# Nanobody mutations at the surface of a DUF4440 protein

The target is a DUF4440 domain-containing protein from Actinomycetes.

Target sequence: MDELRDRCAAQIRDLHRVIEDWLTGRAPRTAEAFAAFADAHSPEFTMVPPDGALLGRDELLPGFESAHGTAPGLRIRISDVALVHADTGGILVTYEEWQDGPAGKSGRRSTVLLEPHTSAPHGLRSRHLHETWIDRGR

Starting nanobody, numbered sequentially: QVQLQESGGGLVQAGGSLRLSCTTSGFTFRIESVSWFRQAPGEEREFVGRIWNDYGITRYADSVKGRFTISRDNAKNTFYLQMNSLKTEDTAVYYCAALRQGESFYYWGQGTQVTVSS

The two are predicted to dock like this:
């Protein structure tokens, strides 16, 4: 249980490092660097951002590629990684994502379904992501 | 005061390109997404595309997919609609609209005319 949680947390943190490096422009804009993001997502990946839209991989990847370097100074912090459920088909995990950057500060609570993928660095990739705002403005 | 201002519209020949800009100001809250809509005379307003703050995710109407691209420049508080391979049916007034975090209504710009001649 603790070992599985730590592996999930490592996957989530490493992916958000890749995202941060890409969006800030610290990563080179190359196919190799982009593949670290792309390969972290199932071919059937879907997500729900806080406004309730249902988006797929075909929308995620082109948008993210185009966003290279658009958020200089962005910092992303992951906290409170928790396992909700795990079986042989996948792992349901919740976490908080906190951003500070050109667009200001924000927090979201995310639920991700991770699936086994033996060639991935942690043997896991994202299948589905659902996000809600942590809205605790003063 | 929240404001959006479109610019860059004009007359262009079919097959040509045009870039529209949407400059945002007065937003004291985080913008969740910016969308482009268009409206031809006598037609309902039509969704063109959207960019989410989340990782730069984009979505496009089928009629413009592959021809139009939305991007942003945070330093200038500006969103762009790059329109390539323009067709006469792309003629319309183009509007940008912003959704603030936690709200269910859009803030709208005044619109900019795009006319594509054959």
């Amino acid at each position: 249980m603790d070992e599985l949680r730590d592996r999930c947390a490592a996957q989530i943190r490493d992916l958000h490092r890749v995202i941060e490096d890409w969006l800030t422009g610290r990563a080179p804009r190359t196919a190799e660097a982009f593949a670290a993001f792309a390969d972290a997502h199932s071919p059937e990946f879907t997500m729900v951002p806080p406004d309730g839209a249902l988006l797929g991989r075909d929308e995620l990847l082109p948008g993210f590629e185009s966003a290279h370097g658009t958020a200089p100074g962005l910092r992303i912090r992951i906290s409170d990684v928790a396992l909700v459920h795990a079986d042989t088909g996948g792992i349901l995990v919740t976490y908080e994502e906190w951003q500070d950057g050109p667009a200001g500060k924000s927090g979201r609570r995310s639920t991700v379904l991770l699936e086994p993928h033996t060639s991935a660095p942690h043997g896991l990739r994202s299948r589905h992501l659902h996000e809600t705002w942590i809205d605790r403005g003063r | 005061q929240v404001q959006l201002q479109e610019s860059g519209g004009g007359l262009v020949q079919a097959g040509g390109s045009l870039r529209l800009s949407c400059t945002t100001s007065g937003f004291t809250f985080r913008i969740e997404s910016v969308s482009w809509f268009r409206q031809a005379p006598g037609e309902e307003r039509e969704f063109v595309g959207r960019i989410w703050n989340d990782y730069g995710i984009t979505r496009y109407a089928d009629s413009v997919k592959g021809r139009f691209t939305i991007s942003r420049d945070n330093a200038k508080n500006t969103f762009y609609l790059q329109m390539n391979s323009l067709k006469t049916e792309d003629t319309a007034v183009y509007y940008c609209a912003a959704l603030r975090q936690g709200e269910s209504f859009y803030y709208w710009g005044q619109g900019t005319q795009v006319t594509v001649s054959s």

Every structure and binding outcome here is computed rather than measured.

## Round 1: Position 55

The nanobody's CDR2 mutation is tyrosine 55 to phenylalanine. Tyr55 hydrogen-bonds to target His16 and Glu97 and rests against Ile19. The variant is predicted to bind worse, so the parent sequence stays. It cannot be placed reliably, but the missing hydroxyl probably matters in this background.

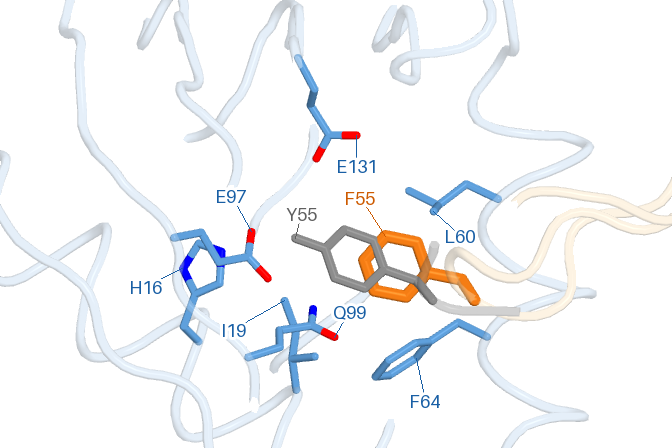
Tyrosine 55 (gray) to phenylalanine (orange), with target His16, Ile19 and Glu97 (blue). In every panel, a dashed line is a polar contact in that particular model; the discussion ignores those that don't recur across predictions.

## Round 2: Positions 32, 53, 55 and 101

This round changes glutamate 32 to tyrosine, asparagine 53 to threonine, tyrosine 55 to glycine and glutamine 101 to glutamate. Glu32 touches target Pro50, Asp51 and Trp133, Asn53 grazes Ala103, and Gln101 meets Trp133. Binding is predicted to be far worse, and the set is dropped. No reliable pose emerges, though losing the ring at 55 is one plausible cause.

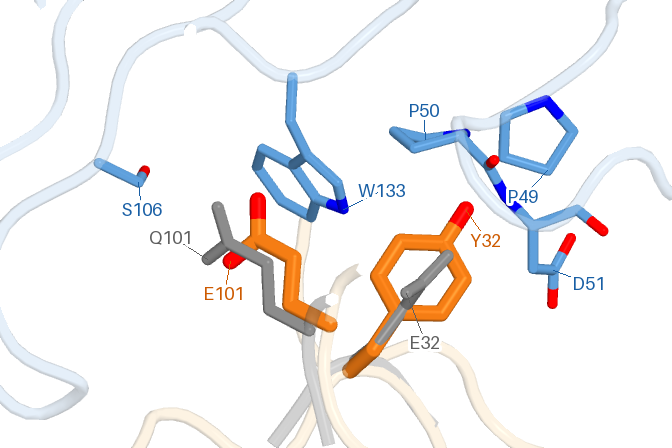
Glutamate 32 to tyrosine and glutamine 101 to glutamate, overlaid on the parent's pose, with target Asp51 and Trp133.

## Round 3: Positions 54 and 59

The CDR2 mutations are aspartate 54 to arginine and arginine 59 to methionine. Asp54 pairs with target Arg108 but lies near negative Glu131; Arg59 engages target Glu59 and the Leu54 backbone. The pair is predicted to improve binding and enters the parent sequence.

Arg54 forms salt bridges with target Glu97 and Glu131, likely outweighing repulsion from Arg108, while Met59 leans on target Leu55. Binder Glu32 and Arg50 also gain salt bridges, to Arg108 and Asp51 respectively.

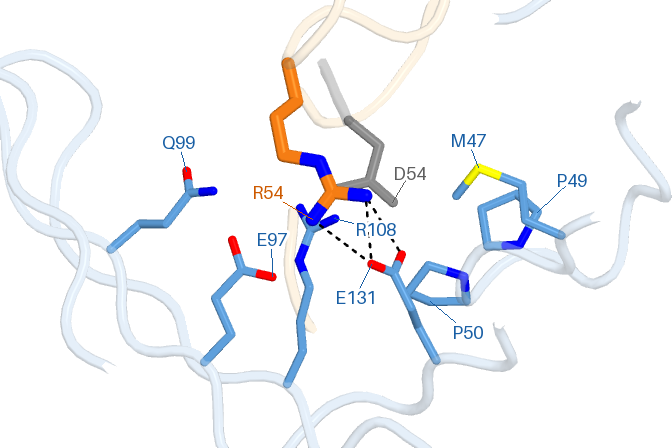
Aspartate 54 to arginine, with target Glu97, Arg108 and Glu131.

## Round 4: Position 29

Mutating phenylalanine 29 to serine removes a CDR1 ring lying against target Ala103. Predicted binding is about the same, and the parent sequence stays. Serine keeps that contact, suggesting the ring is dispensable.

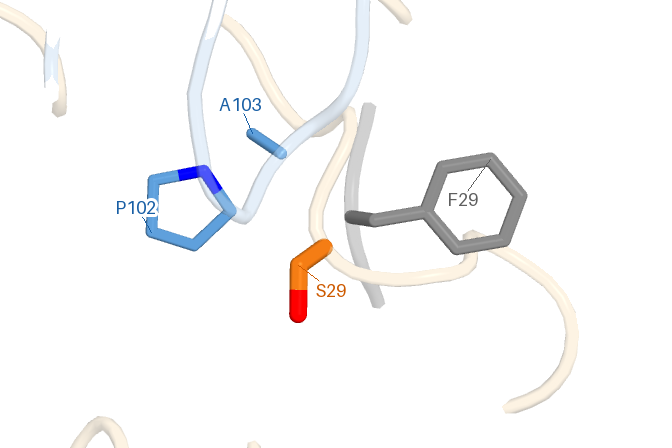
Phenylalanine 29 to serine, with target Pro102 and Ala103.

## Round 5: Positions 30, 33, 52 and 56

Next come arginine 30 to leucine, serine 33 to histidine, tryptophan 52 to tyrosine and glycine 56 to asparagine. Trp52 covers target Pro49, Asp51, Ala53 and Leu55; the others make only glancing contact. The variant is predicted to bind about equally well and is not kept. His33 hydrogen-bonds to target Asp51 and Asn56 to Ser66, while Tyr52 loses Ala53, so gains and losses may cancel.

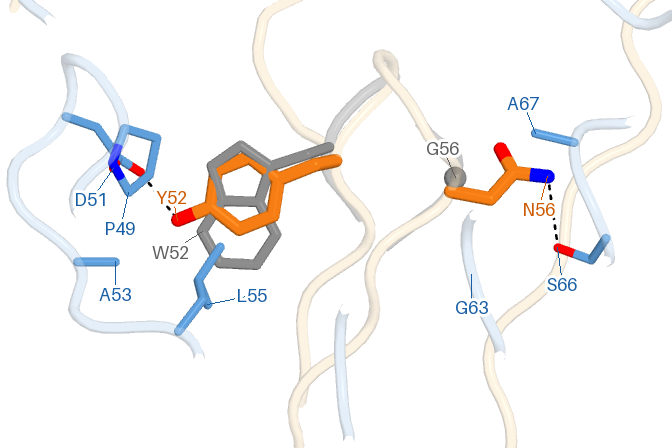
Tryptophan 52 to tyrosine and glycine 56 to asparagine, with target Asp51, Ala53 and Ser66.

## Round 6: Position 56

Glycine 56 to asparagine now comes alone, where CDR2 skims target Gly63, Ser66 and Ala67. It is predicted to improve binding and joins the parent sequence. The amide hydrogen-bonds to Ser66 and the side chain meets Ala67, apparently gripping a helix that glycine hardly reaches.

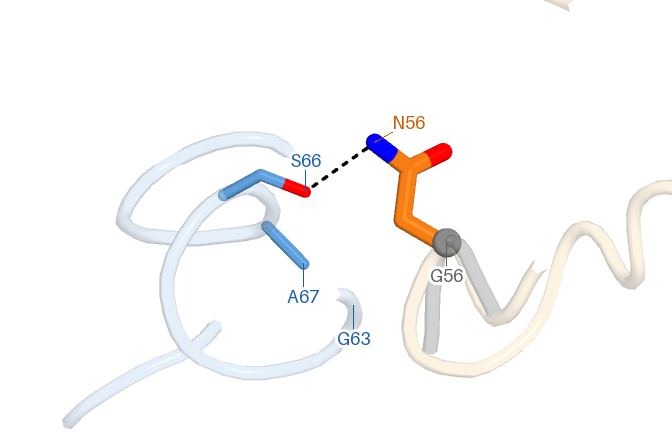
Glycine 56 to asparagine, with target Gly63, Ser66 and Ala67.

## Round 7: Positions 30, 33, 50 and 54

The mutations are arginine 30 to phenylalanine, serine 33 to alanine, arginine 50 to tyrosine and arginine 54 to lysine. Arg30 touches target Gly104, Ser33 grazes Asp51, Arg50 pairs with Asp51, and Arg54 bridges Glu97 and Glu131. The set is predicted to impair binding greatly and is discarded.

Lys54 keeps both bridges. Tyr50 moves onto target Asp51 and Ala53 while binder Trp52 loses them, so competition between the rings may contribute.

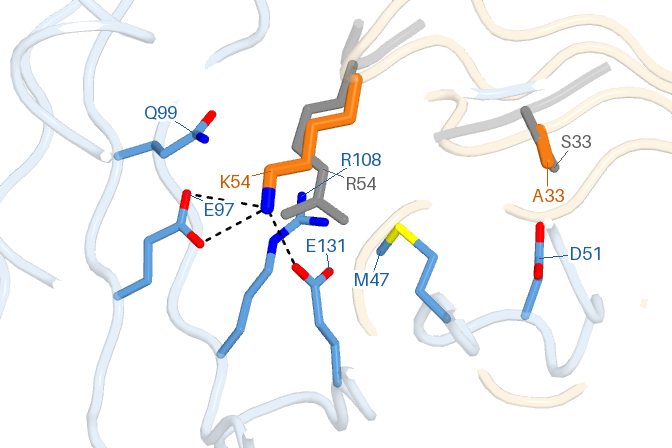
Arginine 54 to lysine and serine 33 to alanine, with target Asp51, Glu97 and Glu131.

## Round 8: Positions 32, 55, 59 and 102

This round combines glutamate 32 to tyrosine, tyrosine 55 to phenylalanine, methionine 59 to arginine and glycine 102 to arginine. Glu32 pairs with target Arg108, Tyr55 lies against Ile19, Leu23 and Phe64, Met59 touches target Leu55, and Gly102 brushes Trp133. The variant is predicted to bind better and becomes the parent sequence.

Tyr32 hydrogen-bonds to target Asp51, Phe55 adds Leu60, and Arg59 recovers its original partners. In CDR3, Arg102 reaches target Trp133 and the Lys105 backbone. No single mutation can take the credit. Unlike in round 1, Tyr55 already lacks its bonds to His16 and Glu97, which may make the hydroxyl expendable.

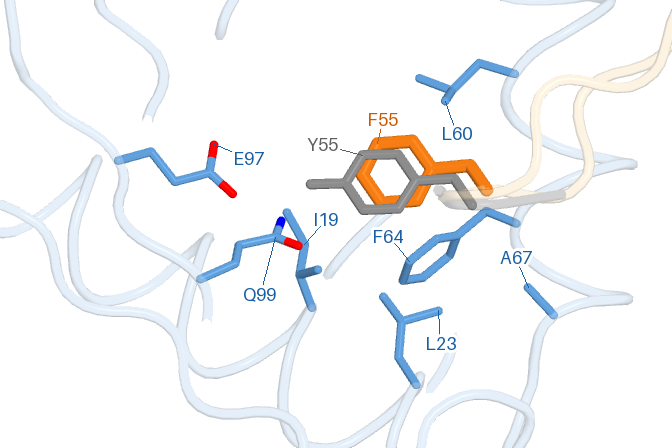
Tyrosine 55 to phenylalanine, with target Ile19, Leu23, Leu60 and Phe64.

## Round 9: Positions 32, 54, 56 and 57

The changes are tyrosine 32 to phenylalanine, arginine 54 to tyrosine, asparagine 56 to arginine and isoleucine 57 to valine. The first three residues bond to target Asp51, the Glu97/Glu131 pair and Ser66 respectively; Ile57 contacts target Leu55, Glu59 and Leu60. Binding is predicted to worsen, leaving the parent sequence in place. Val57 keeps its contacts, but of those polar links only a Tyr54 hydrogen bond to Glu131 remains, which likely explains the decline.

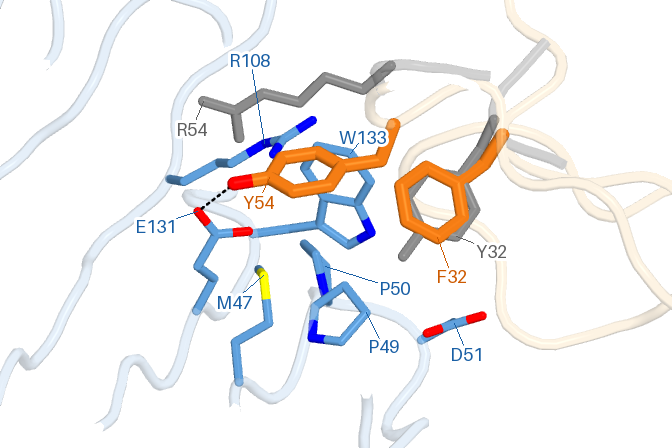
Arginine 54 to tyrosine and tyrosine 32 to phenylalanine, with target Asp51, Arg108 and Glu131.

## Round 10: Positions 29, 30, 54 and 58

Phenylalanine 29 to aspartate accompanies arginine 30 to glutamine, arginine 54 to tryptophan and threonine 58 to valine. Phe29 touches target Ala103, Arg54 holds the glutamate pair, and the others are peripheral. The variant is predicted to bind far worse and is dropped. Trp54 only grazes target Gln99 and Arg108, making the lost salt bridges the main suspect.

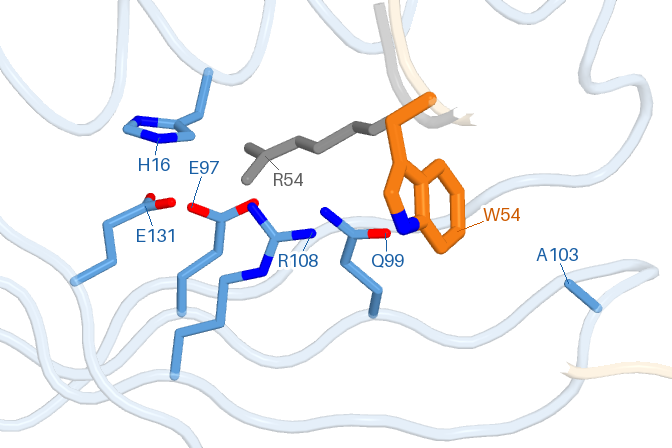
Arginine 54 to tryptophan, with target Glu97, Gln99, Arg108 and Glu131.

## Round 11: Positions 29 and 55

Here the mutations are phenylalanine 29 to leucine, beside target Ala103, and phenylalanine 55 to leucine, among target Ile19, Leu23, Leu60 and Phe64. They are predicted to impair binding severely, and neither is kept. Binder Leu55 loses Ile19 and Leu60, and Leu29 scarcely reaches Ala103. Since position 29 tolerates serine in round 4, an underfilled hydrophobic pocket seems the likelier cause.

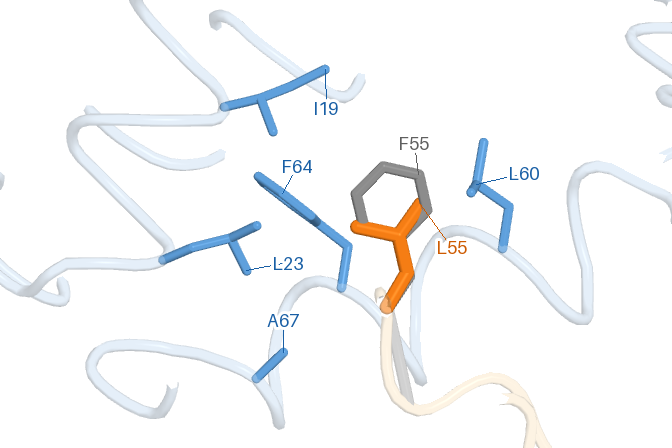
Phenylalanine 55 to leucine, with target Ile19, Leu23, Leu60 and Phe64.

## Round 12: Positions 55 and 56

Phenylalanine 55 to serine and asparagine 56 to glutamate alter the residues facing that pocket and target Ser66. Predicted binding is far worse, so the parent sequence stands. The pose is too uncertain to interpret, though small, polar serine should suit a greasy pocket poorly.

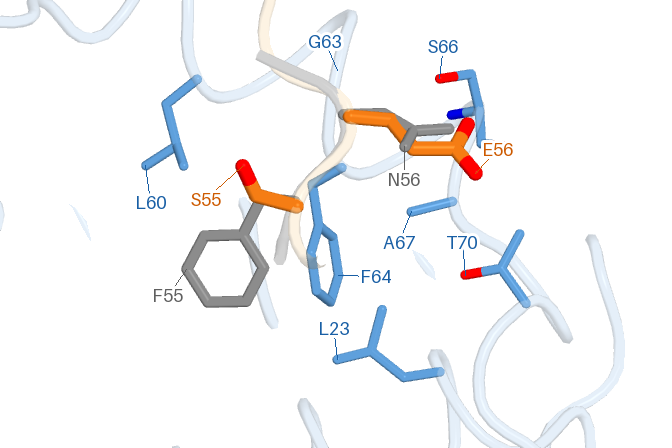
Phenylalanine 55 to serine and asparagine 56 to glutamate, overlaid on the parent's pose, with target Phe64 and Ser66.

## Round 13: Positions 30 and 54

This variant carries arginine 30 to proline and arginine 54 to isoleucine. Arg30 skims target Ala103 through Lys105, while Arg54 bridges the glutamates. It is predicted to bind much worse and is set aside. Pro30 settles against Ala103, and Ile54 makes only faint contacts. Lost charge pairing probably hurts, although proline could also strain CDR1.

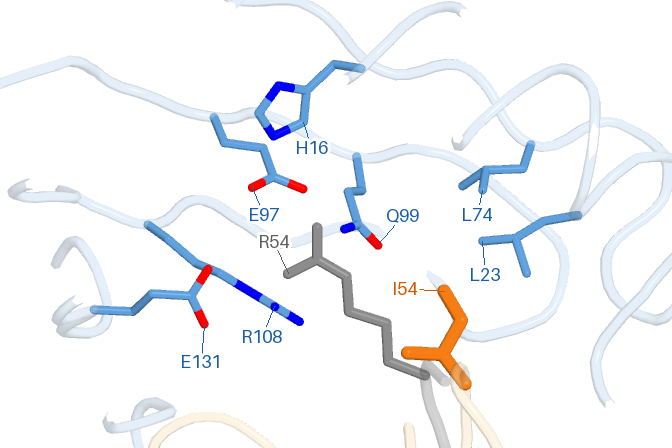
Arginine 54 to isoleucine, with target Leu23, Glu97 and Glu131.

## Round 14: Position 30

Arginine 30 to lysine keeps a positive charge beside the same target loop. Predicted binding hardly moves, and the parent sequence stays. Lys30 merely brushes Ala103, consistent with a peripheral position.

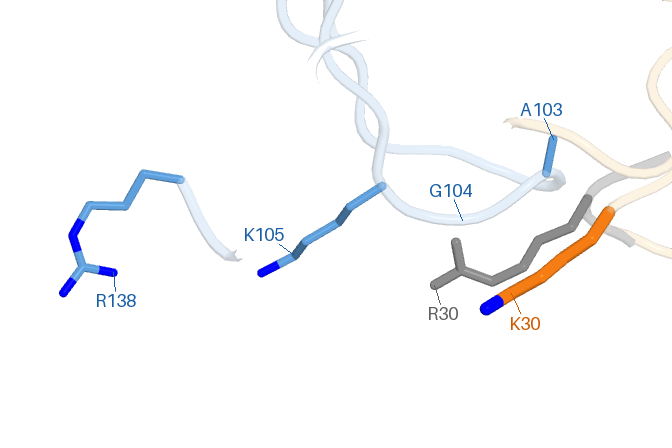
Arginine 30 to lysine, with target Ala103, Gly104 and Lys105.

## Round 15: Positions 30, 54, 55 and 101

The mutations are arginine 30 to tyrosine, arginine 54 to tyrosine, phenylalanine 55 to tryptophan and glutamine 101 to tyrosine. The old residues face the target's Ala103 loop, glutamate pair, hydrophobic pocket and Trp133 respectively. Together the changes are predicted to impair binding sharply and are discarded. Tyr54 bonds to target Gln99 instead of the glutamates, and Trp55 gains Met47 but loses Ile19 and Leu23. Both shifts may contribute.

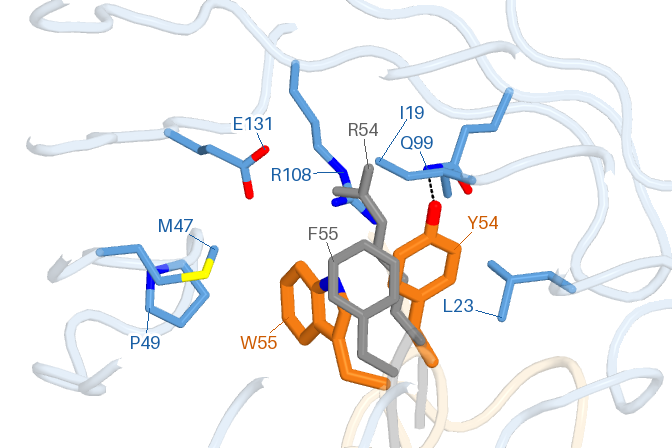
Phenylalanine 55 to tryptophan and arginine 54 to tyrosine, with target Ile19, Leu23, Met47 and Gln99.

## Round 16: Position 59

Arginine 59 to lysine shortens the side chain engaging target Glu59 and the Leu54 backbone. The variant is predicted to bind worse and is not kept. Lys59 retains the backbone bond but loses the salt bridge, suggesting that arginine's broader tip is needed to hold both. Binder framework residue Asn74 also loses its hydrogen bond to target Thr70.

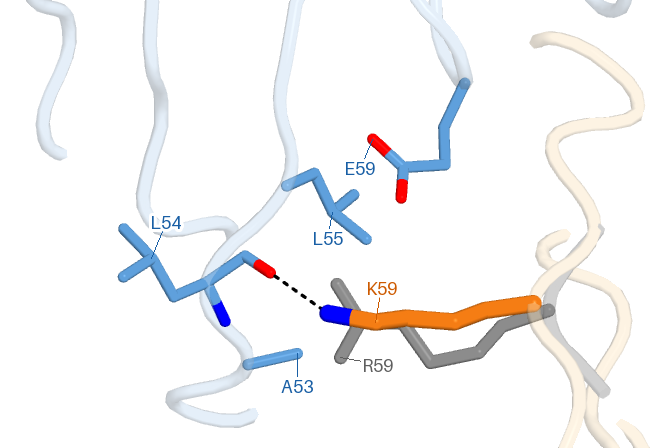
Arginine 59 to lysine, with target Leu54 and Glu59.

## What the predictions favor

The best design comes from round 8 and is predicted to bind far better than the start. Its new residues are Tyr32, Arg54, Phe55, Asn56 and Arg102.

Final sequence: QVQLQESGGGLVQAGGSLRLSCTTSGFTFRIYSVSWFRQAPGEEREFVGRIWNRFNITRYADSVKGRFTISRDNAKNTFYLQMNSLKTEDTAVYYCAALRQRESFYYWGQGTQVTVSS

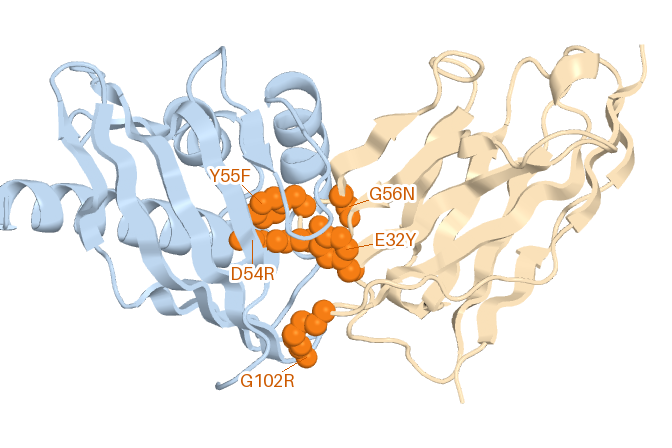
The final complex, with the target pale blue, the nanobody pale orange and side chains that differ from the start as orange spheres.

CDR2 carries most of the modelled interface. The predictions favor arginine at 54 for target Glu97 and Glu131, phenylalanine at 55 for the hydrophobic pocket, asparagine at 56 for target Ser66, and arginine at 59 for target Glu59. Around this core, binder Tyr32 and Trp52 offer rings that hydrogen-bond to target Asp51, Ile57 adds nonpolar packing, and Gln101 and Arg102 cover target Trp133.

Binder positions 29 and 30 appear more forgiving. The predictions disfavor lysine at 59 and, on evidence from combined mutations only, uncharged residues at 54, nonaromatic residues or tryptophan at 55, and tyrosine at 50 beside Trp52.